The starting design was an antibody Fv against the acyl carrier protein AcpXL from Neorickettsia. Nothing here was measured: the structures were predicted, and each outcome came from comparing computed interfaces.

Target: MGATQEKLRKIVLEHTVKVSVMGALNLSDEKYDEIKLETDLSSELGIDSLDAAEIIMRVEEDHDLEEIPEDYARKANTVKHIYDYLLEHCTKPLDKLVDFTKKDVLFNKFLASVAVSFNCELANLEAVSSMSDLVSVLISASAK

Starting design: VH: QVQLVQSGGGLVKPGGSLRLSCAASGFTFSKSRMSWIRQAPGKGLEWVSDINSDGSTTEYADFVKGRLTISRDNVKNSMYLHMNSLRVEDTAVYYCARNGIFDEVWGQGTLVTVSA VL: EIVMTQSPGTLSLSPGETATLSCRASQMIRKALLAWYQQRRGQAPRLLIYGARFRATDTPDRFRGSGSGTDFILTISRLEPEDFAVYYCQYYSSGSKTFGQGTKLEIK

Here is the predicted structure of the unmutated complex.
Amino acid sequence: MGATQEKLRKIVLEHTVKVSVMGALNLSDEKYDEIKLETDLSSELGIDSLDAAEIIMRVEEDHDLEEIPEDYARKANTVKHIYDYLLEHCTKPLDKLVDFTKKDVLFNKFLASVAVSFNCELANLEAVSSMSDLVSVLISASAK
Amino acid sequence: QVQLVQSGGGLVKPGGSLRLSCAASGFTFSKSRMSWIRQAPGKGLEWVSDINSDGSTTEYADFVKGRLTISRDNVKNSMYLHMNSLRVEDTAVYYCARNGIFDEVWGQGTLVTVSA
Amino acid sequence: EIVMTQSPGTLSLSPGETATLSCRASQMIRKALLAWYQQRRGQAPRLLIYGARFRATDTPDRFRGSGSGTDFILTISRLEPEDFAVYYCQYYSSGSKTFGQGTKLEIK
Repeated sequence: MGATQEKLRKIVLEHTVKVSVMGALNLSDEKYDEIKLETDLSSELGIDSLDAAEIIMRVEEDHDLEEIPEDYARKANTVKHIYDYLLEHCTKPLDKLVDFTKKDVLFNKFLASVAVSFNCELANLEAVSSMSDLVSVLISASAK
Repeated sequence: QVQLVQSGGGLVKPGGSLRLSCAASGFTFSKSRMSWIRQAPGKGLEWVSDINSDGSTTEYADFVKGRLTISRDNVKNSMYLHMNSLRVEDTAVYYCARNGIFDEVWGQGTLVTVSA
Repeated sequence: EIVMTQSPGTLSLSPGETATLSCRASQMIRKALLAWYQQRRGQAPRLLIYGARFRATDTPDRFRGSGSGTDFILTISRLEPEDFAVYYCQYYSSGSKTFGQGTKLEIK
């Protein structure tokens, strides 16, 4: 995996873990920017045991994971703990993690995150229709 | 130390009223969801009601039929169960509980006896 | 309305043995919404297992939850004297909670 694809994978998984957490908690799209990797699930999002189980199972489902080991799940106090697990264990291809046919609010948040991370203009990413197109645009931008 | 201390129970005649209290200490009460659960003598657990952290959302078991009302006072760190039109079948130990991810906290229980 | 049915009603075992307690839902439920509680004689209940398989704080590792759909199991390995208590499963649905009727685990 090239340097551009590895950097993009980190951005994709940061996006998808946020989406999984929001989906499990039924949060509105406007909450996306309020959720950070350092966000503490208990003290900042106020989750109870029902919410914790829903989050873990939603993450497993959205990322095609086998059951996350209980020892790890019990220690996952922040969004980052879940993200780090995904970095190590998620093998789902990037083009299956982001749906380029849905140009909704969350998709646009994803593109904005990519633009910021790669120091490129969001307008240059808005026409991209697939993950492979995105990678190609980002590789070309880095070469210049 | 985390505690829930209950009060307000006792003996009451059918049709009567009581207010159960649950005083919290050792945690941030205003950020916690709270529950009432009851247990009739020699019987199992029965959920009564839930209240969210700011009191904007309450849920009740079907048997309540508007006779029991949950409320909270986040200034006094207290939750209440307002009991009206009490029936003999409402006789039970009533527990307050804080819902938590990894460590629920339960009060000691308060006996309510409804008897003619 | 979903009914949670526990079996057996009473289970008589000796310390060191393994207990298997069943909880059956009247229709399929999401396992994320299934919990187990322990109540020792004269005490308030405590949460043991949430999400069908996750141990709550201070729950010993001899307690294991499993199951999905309509059938859920609590397994208690290497029974200790303090484990002889009543166990309840609980299901959360549409903002309400339903307890099973309980299984009493008693010393043989």

Numbering runs sequentially along each chain. In CDR-L2, light Arg53 formed salt bridges with target Glu60 and Glu67, light Arg55 paired with target Glu70, and light Phe54 lay against target Ala53, Ile56 and Met57. In CDR-L1, light Arg30 paired with target Glu54. Heavy Arg33 met target Asp48, while heavy Gly100 in CDR-H3 shared a backbone hydrogen bond with target Ser49. Each mutant was made from the best design so far, called the parent.

## Light R53Y+R55Q

Our model estimated that light R53Y+R55Q greatly diminished binding. Both arginines had formed salt bridges with target glutamates, which neutral side chains cannot do. Lost charge pairing was a likely cause, but the mutant could not be placed reliably on the target.

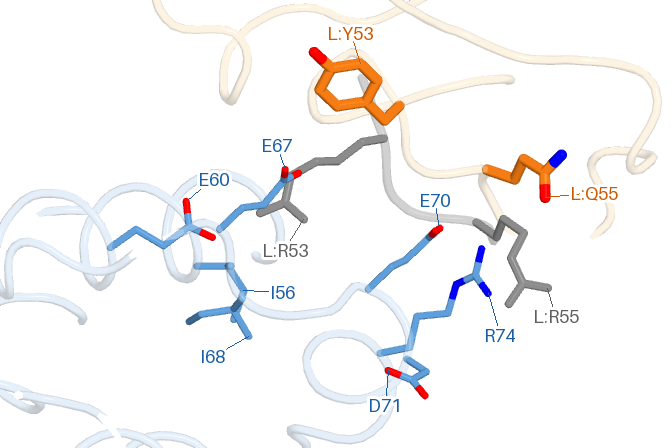
Light R53Y+R55Q near target Glu60, Glu67 and Glu70, with old side chains gray, new ones orange and target residues blue. Only one of the repeated predictions is pictured each time, with dashes for its possible hydrogen bonds; the text goes by what most predictions agree on, which may be fewer bonds.

## Light K31A+L33K

The light K31A+L33K mutant was predicted to bind much better, and became the parent. Light Ala31 kept the contact with target Met57, while light Lys33 grazed target Glu54, as leucine had. Light Arg30 gained a salt bridge with target Glu61. Moving a positive charge along CDR-L1 may have suited this acidic helix, though neither mutation was tested alone.

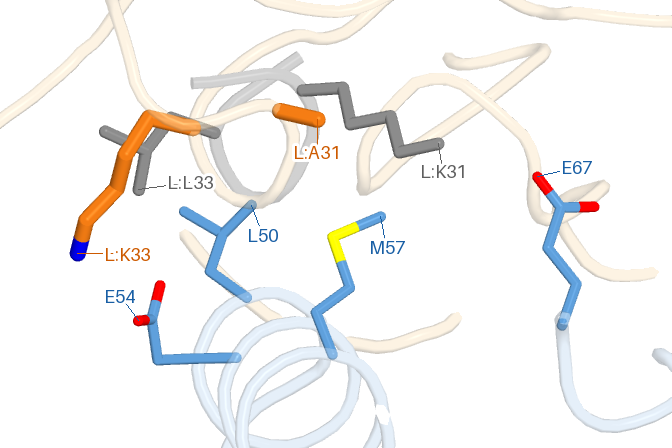
Light K31A+L33K beside target Leu50, Glu54 and Met57.

## Heavy I101F

Heavy I101F against the parent was a tie in predicted binding. Phenylalanine lost the isoleucine's packing against target Asp48 but kept the backbone hydrogen bond to target Ser49, a contact needing no particular side chain. The parent stayed.

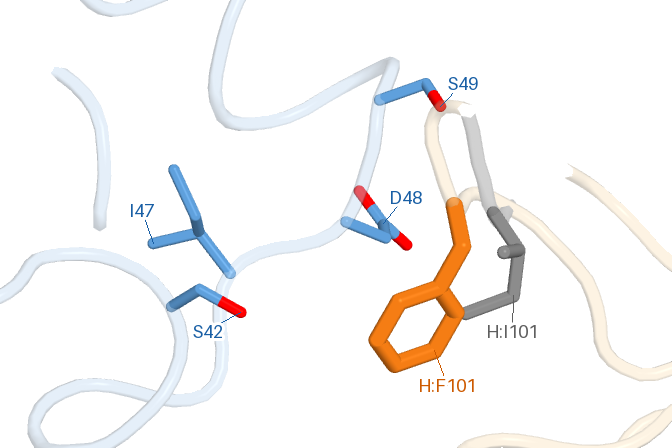
Heavy I101F near target Ile47, Asp48 and Ser49.

## Heavy I101Y + light F54N

Our model estimated that heavy I101Y + light F54N sharply weakened binding, and it found no dependable arrangement for the complex. Light Phe54 had covered target Ala53, Ile56 and Ala73, a nonpolar patch poorly suited to asparagine. Since heavy position 101 had tolerated a ring, suspicion fell mainly on the light mutation.

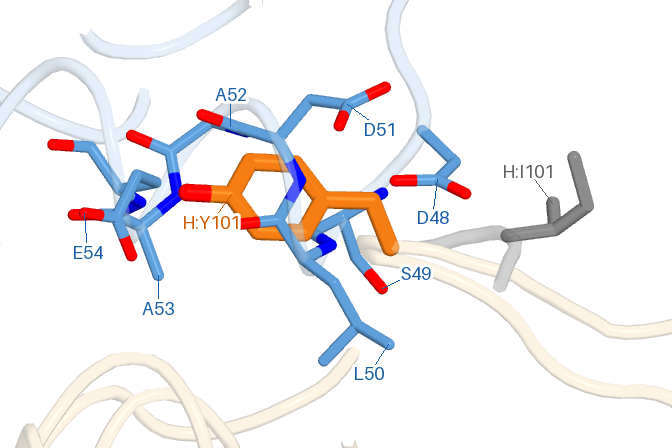
Heavy I101Y, laid onto the parent's pose, near target Asp48 and Ser49.

## Heavy N99H

The heavy N99H mutant was predicted to bind better and was carried forward. Asparagine at this CDR-H3 position had made no lasting contact, whereas histidine just reached target Asp48. So faint a touch did not clearly explain the gain.

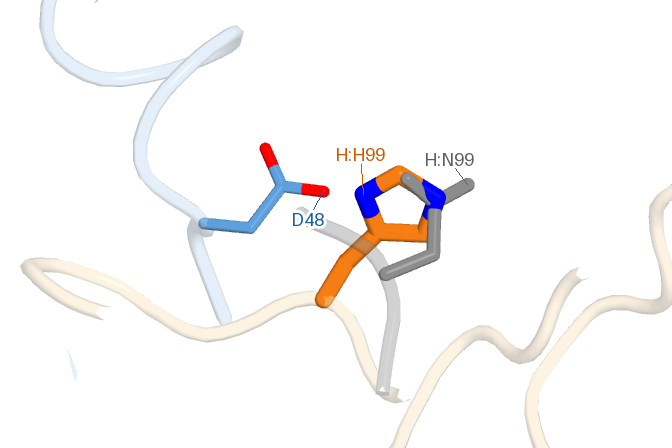
Heavy N99H beside target Asp48.

## Light K33Y+R53Y

Against light K33Y+R53Y, the parent held a large advantage in computed binding. Light Lys33 had only brushed target Glu54, but light Arg53 had paired with target Glu60 and Glu67 and hydrogen-bonded to the backbone of target Ile68. The arginine was probably the greater loss, although the mutant's placement was too uncertain to read.

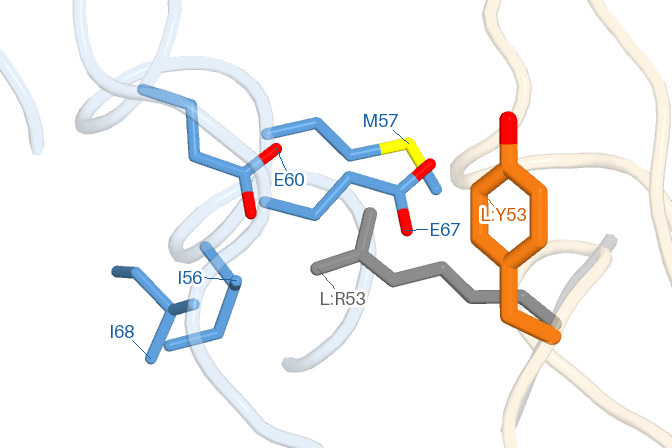
Light R53Y, laid onto the parent's pose, near target Glu60, Glu67 and Ile68.

## Light A31E+A32F

Our model estimated that light A31E+A32F greatly reduced binding. Light Glu31 still touched target Met57, and light Phe32 added that residue to the alanine's contacts with target Ala53 and Glu54. However, light Arg30 lost its salt bridge with target Glu54. Extra bulk, or negative charge beside an acidic helix, may have disturbed the loop.

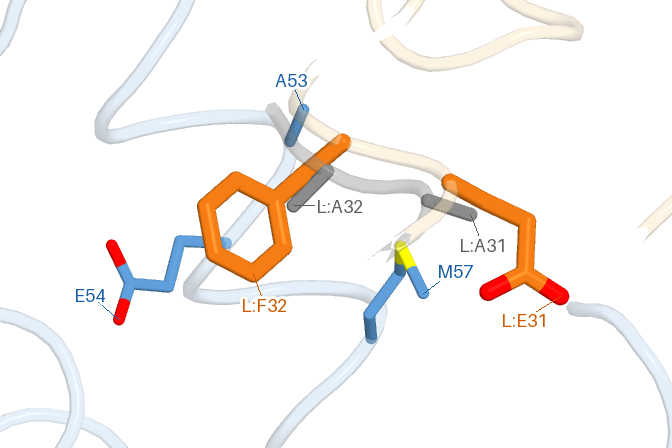
Light A31E+A32F beside target Ala53, Glu54 and Met57.

## Heavy D103G + light K33L

The heavy D103G + light K33L mutant was expected to bind far worse. Heavy position 103 made no steady contact in either form, and light Leu33 grazed target Leu50 instead of Glu54. Elsewhere, heavy Gly100 lost its backbone bond to target Ser49, and light Arg30 its bridge to target Glu61. Glycine may have loosened CDR-H3, an indirect effect that this pair could not establish.

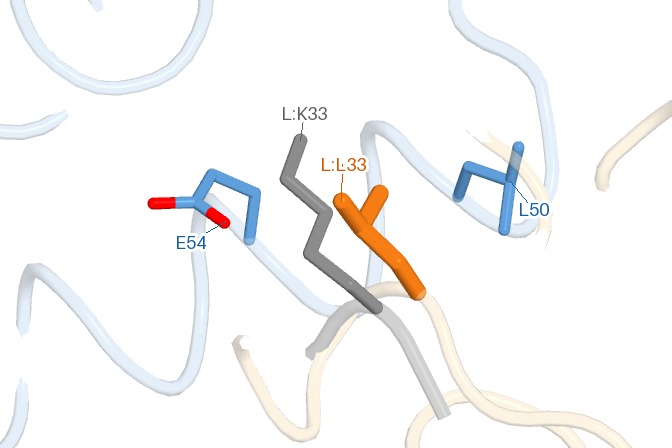
Light K33L near target Leu50 and Glu54.

## Heavy I101P + light K33L

Between heavy I101P + light K33L and the parent, predicted binding favored the parent. Heavy Ile101 had rested against target Ile47 and Asp48, while proline only skimmed that loop. Light Leu33 again gave up the faint contact with target Glu54. Looser packing or proline's rigid backbone may have contributed.

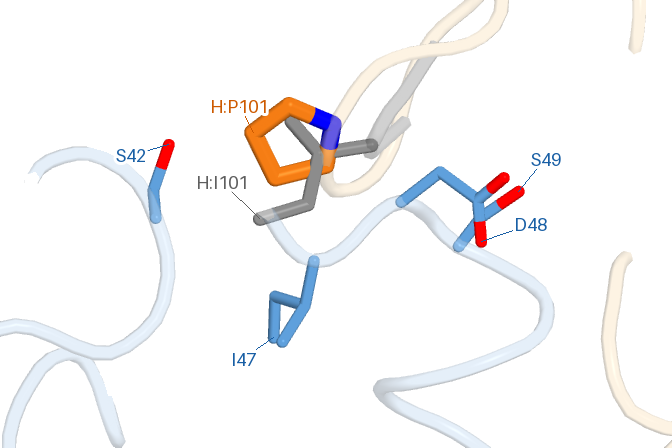
Heavy I101P near target Ser42, Ile47, Asp48 and Ser49.

## Heavy I101G + light K33L

Our model estimated that heavy I101G + light K33L left binding about unchanged, so the parent stayed. The isoleucine's packing disappeared and light Leu33 made no stable contact. Heavy Gly100 lost its backbone bond to target Ser49, but the backbones of heavy Gly101 and Phe102 bonded to that serine instead. This rearrangement may have compensated, and light Lys33 was dispensable in this setting.

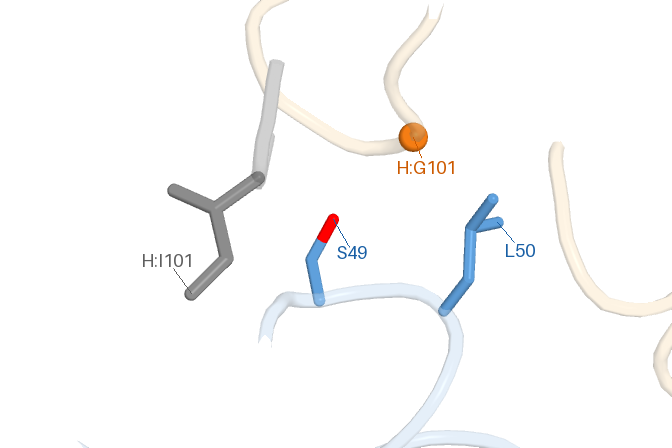
Heavy I101G near target Ser49 and Leu50, with the parent laid onto the new pose.

## Heavy G100L + light A31F

The heavy G100L + light A31F mutant was predicted to bind much worse. Light Phe31 extended beyond target Met57 to Arg58 and Glu61, and light Lys33 replaced light Arg30 in pairing with target Glu54. Heavy Leu100, however, lost the glycine's hydrogen bonds to target Ser49. The added packing apparently could not offset the disruption.

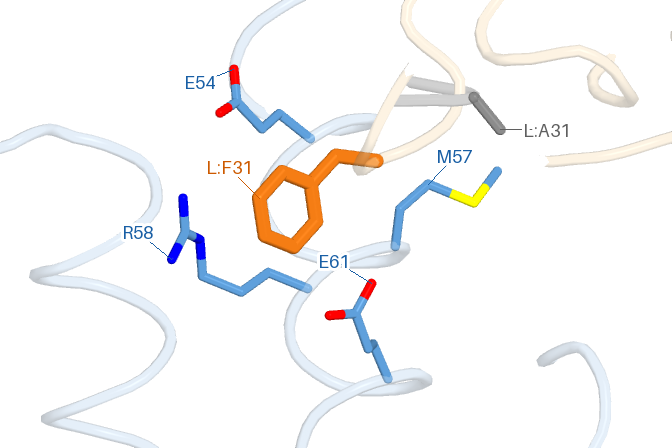
Light A31F near target Met57, Arg58 and Glu61, with the parent laid onto the new pose.

## Light R53H

Against light R53H, modelled binding favored the parent by a wide margin. No trustworthy complex emerged, and this single mutation isolated the importance of light Arg53. Histidine is shorter and mostly neutral, so it probably could not bridge target Glu60 and Glu67.

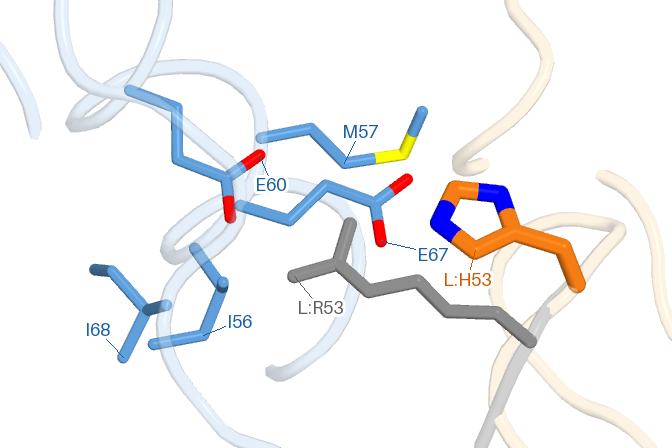
Light R53H near target Glu60, Glu67 and Ile68.

## Light Y50N+F54Y

Our model estimated that light Y50N+F54Y diminished binding. At light framework position 50, packing against target Ser49 and Ala53 gave way to a hydrogen bond with that serine. Light Tyr54 touched target Glu70 instead of Ile56, and light Arg53 lost its bond to target Ile68. More polar side chains may have fitted this largely nonpolar patch less well.

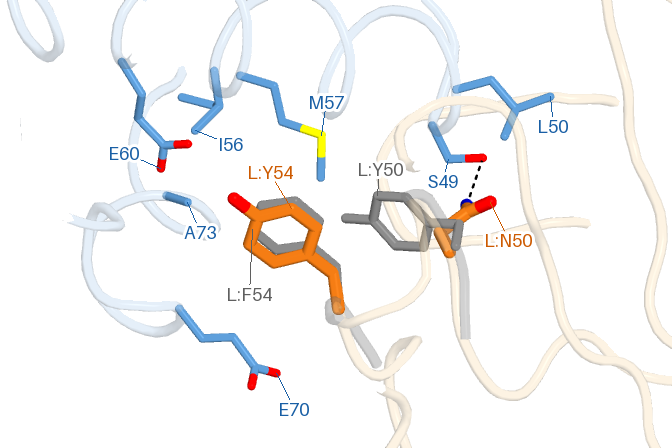
Light Y50N+F54Y near target Ser49, Ile56, Glu70 and Ala73.

## Light Y50F+K97R

The light Y50F+K97R mutant was computed to bind better and became the parent. Light Phe50 stayed against target Ser49 but left Ala53, and light Arg97 in CDR-L3 grazed target Leu50, where lysine had made no steady contact. CDR-L1 contacts also shifted: light Lys33 formed a salt bridge with target Glu54, and light Arg30 and Ala32 met target Met57. The benefit may have been indirect, and could not be assigned to either mutation.

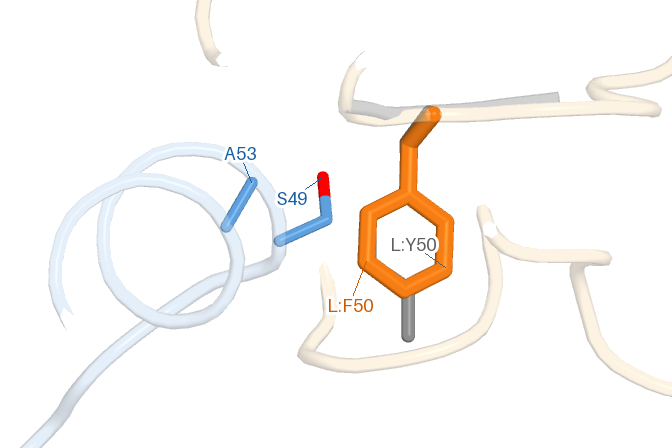
Light Y50F beside target Ser49 and Ala53.

## Light A31N+F54E

Light A31N+F54E fell far behind the parent in predicted binding, and its position on the target was unresolved. Light Ala31 had scarcely reached target Met57, whereas light Phe54 had nestled among target Ala53, Ile56, Glu70 and Ala73. Putting a negative charge on a nonpolar patch beside a glutamate was the likelier problem.

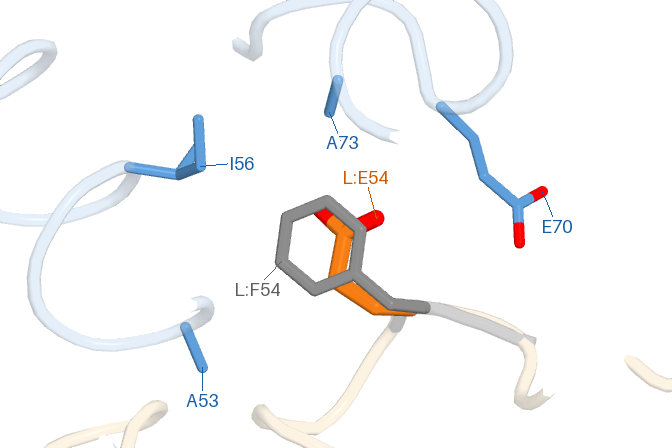
Light F54E, laid onto the parent's pose, near target Ala53, Ile56, Glu70 and Ala73.

## Light A32V+K33H

Our model estimated that light A32V+K33H strongly diminished binding. Light Val32 kept the alanine's contacts and added target Leu50, but light His33 lost the salt bridge with target Glu54. Light Arg30 also lost its hold on target Met57 and Glu61. Crowding and lost charge plausibly outweighed a new bridge from light Arg55 to target Asp71.

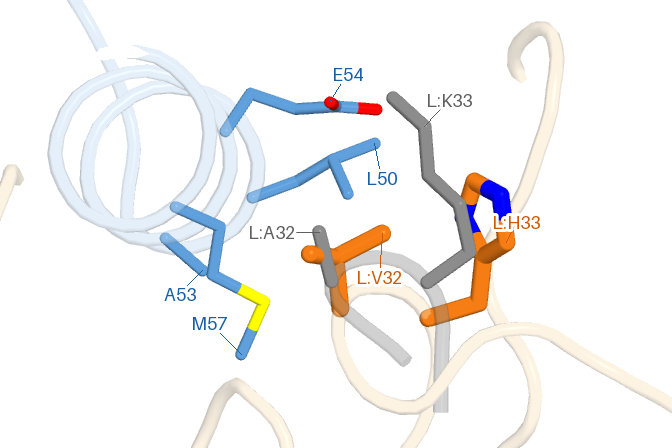
Light A32V+K33H near target Leu50, Ala53, Glu54 and Met57.

## The final design

The best design carried heavy N99H and light K31A+L33K+Y50F+K97R. Its interface was confidently modelled, and it was predicted to bind far better than the starting design.

Final design: VH: QVQLVQSGGGLVKPGGSLRLSCAASGFTFSKSRMSWIRQAPGKGLEWVSDINSDGSTTEYADFVKGRLTISRDNVKNSMYLHMNSLRVEDTAVYYCARHGIFDEVWGQGTLVTVSA VL: EIVMTQSPGTLSLSPGETATLSCRASQMIRAAKLAWYQQRRGQAPRLLIFGARFRATDTPDRFRGSGSGTDFILTISRLEPEDFAVYYCQYYSSGSRTFGQGTKLEIK

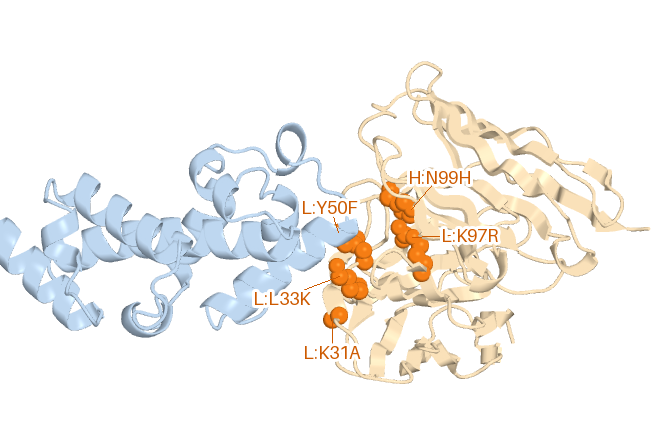
The final complex, with the target pale blue, the binder pale orange and side chains changed from the start as orange spheres.

The predictions favored positive side chains facing the target's acids, around a nonpolar center. The clearest requirement was light Arg53, opposite target Glu60 and Glu67. Light Arg30, Lys33 and Arg55 and heavy Arg33 supplied the other salt bridges. At the center, the best design used phenylalanine at light position 54, an aromatic ring at light 50 and small alanines at light 31 and 32. In the heavy chain, histidine helped at 99, Gly100 held target Ser49 through its backbone, and position 101 tolerated some variety.

The changes to avoid were removing the CDR-L2 arginines and, judging from paired mutations, making light position 54 polar or enlarging light 31, light 32 or heavy 100. Extra packing did not improve predicted binding when it came with the loss of established salt bridges or hydrogen bonds and bulkier residues at those small positions.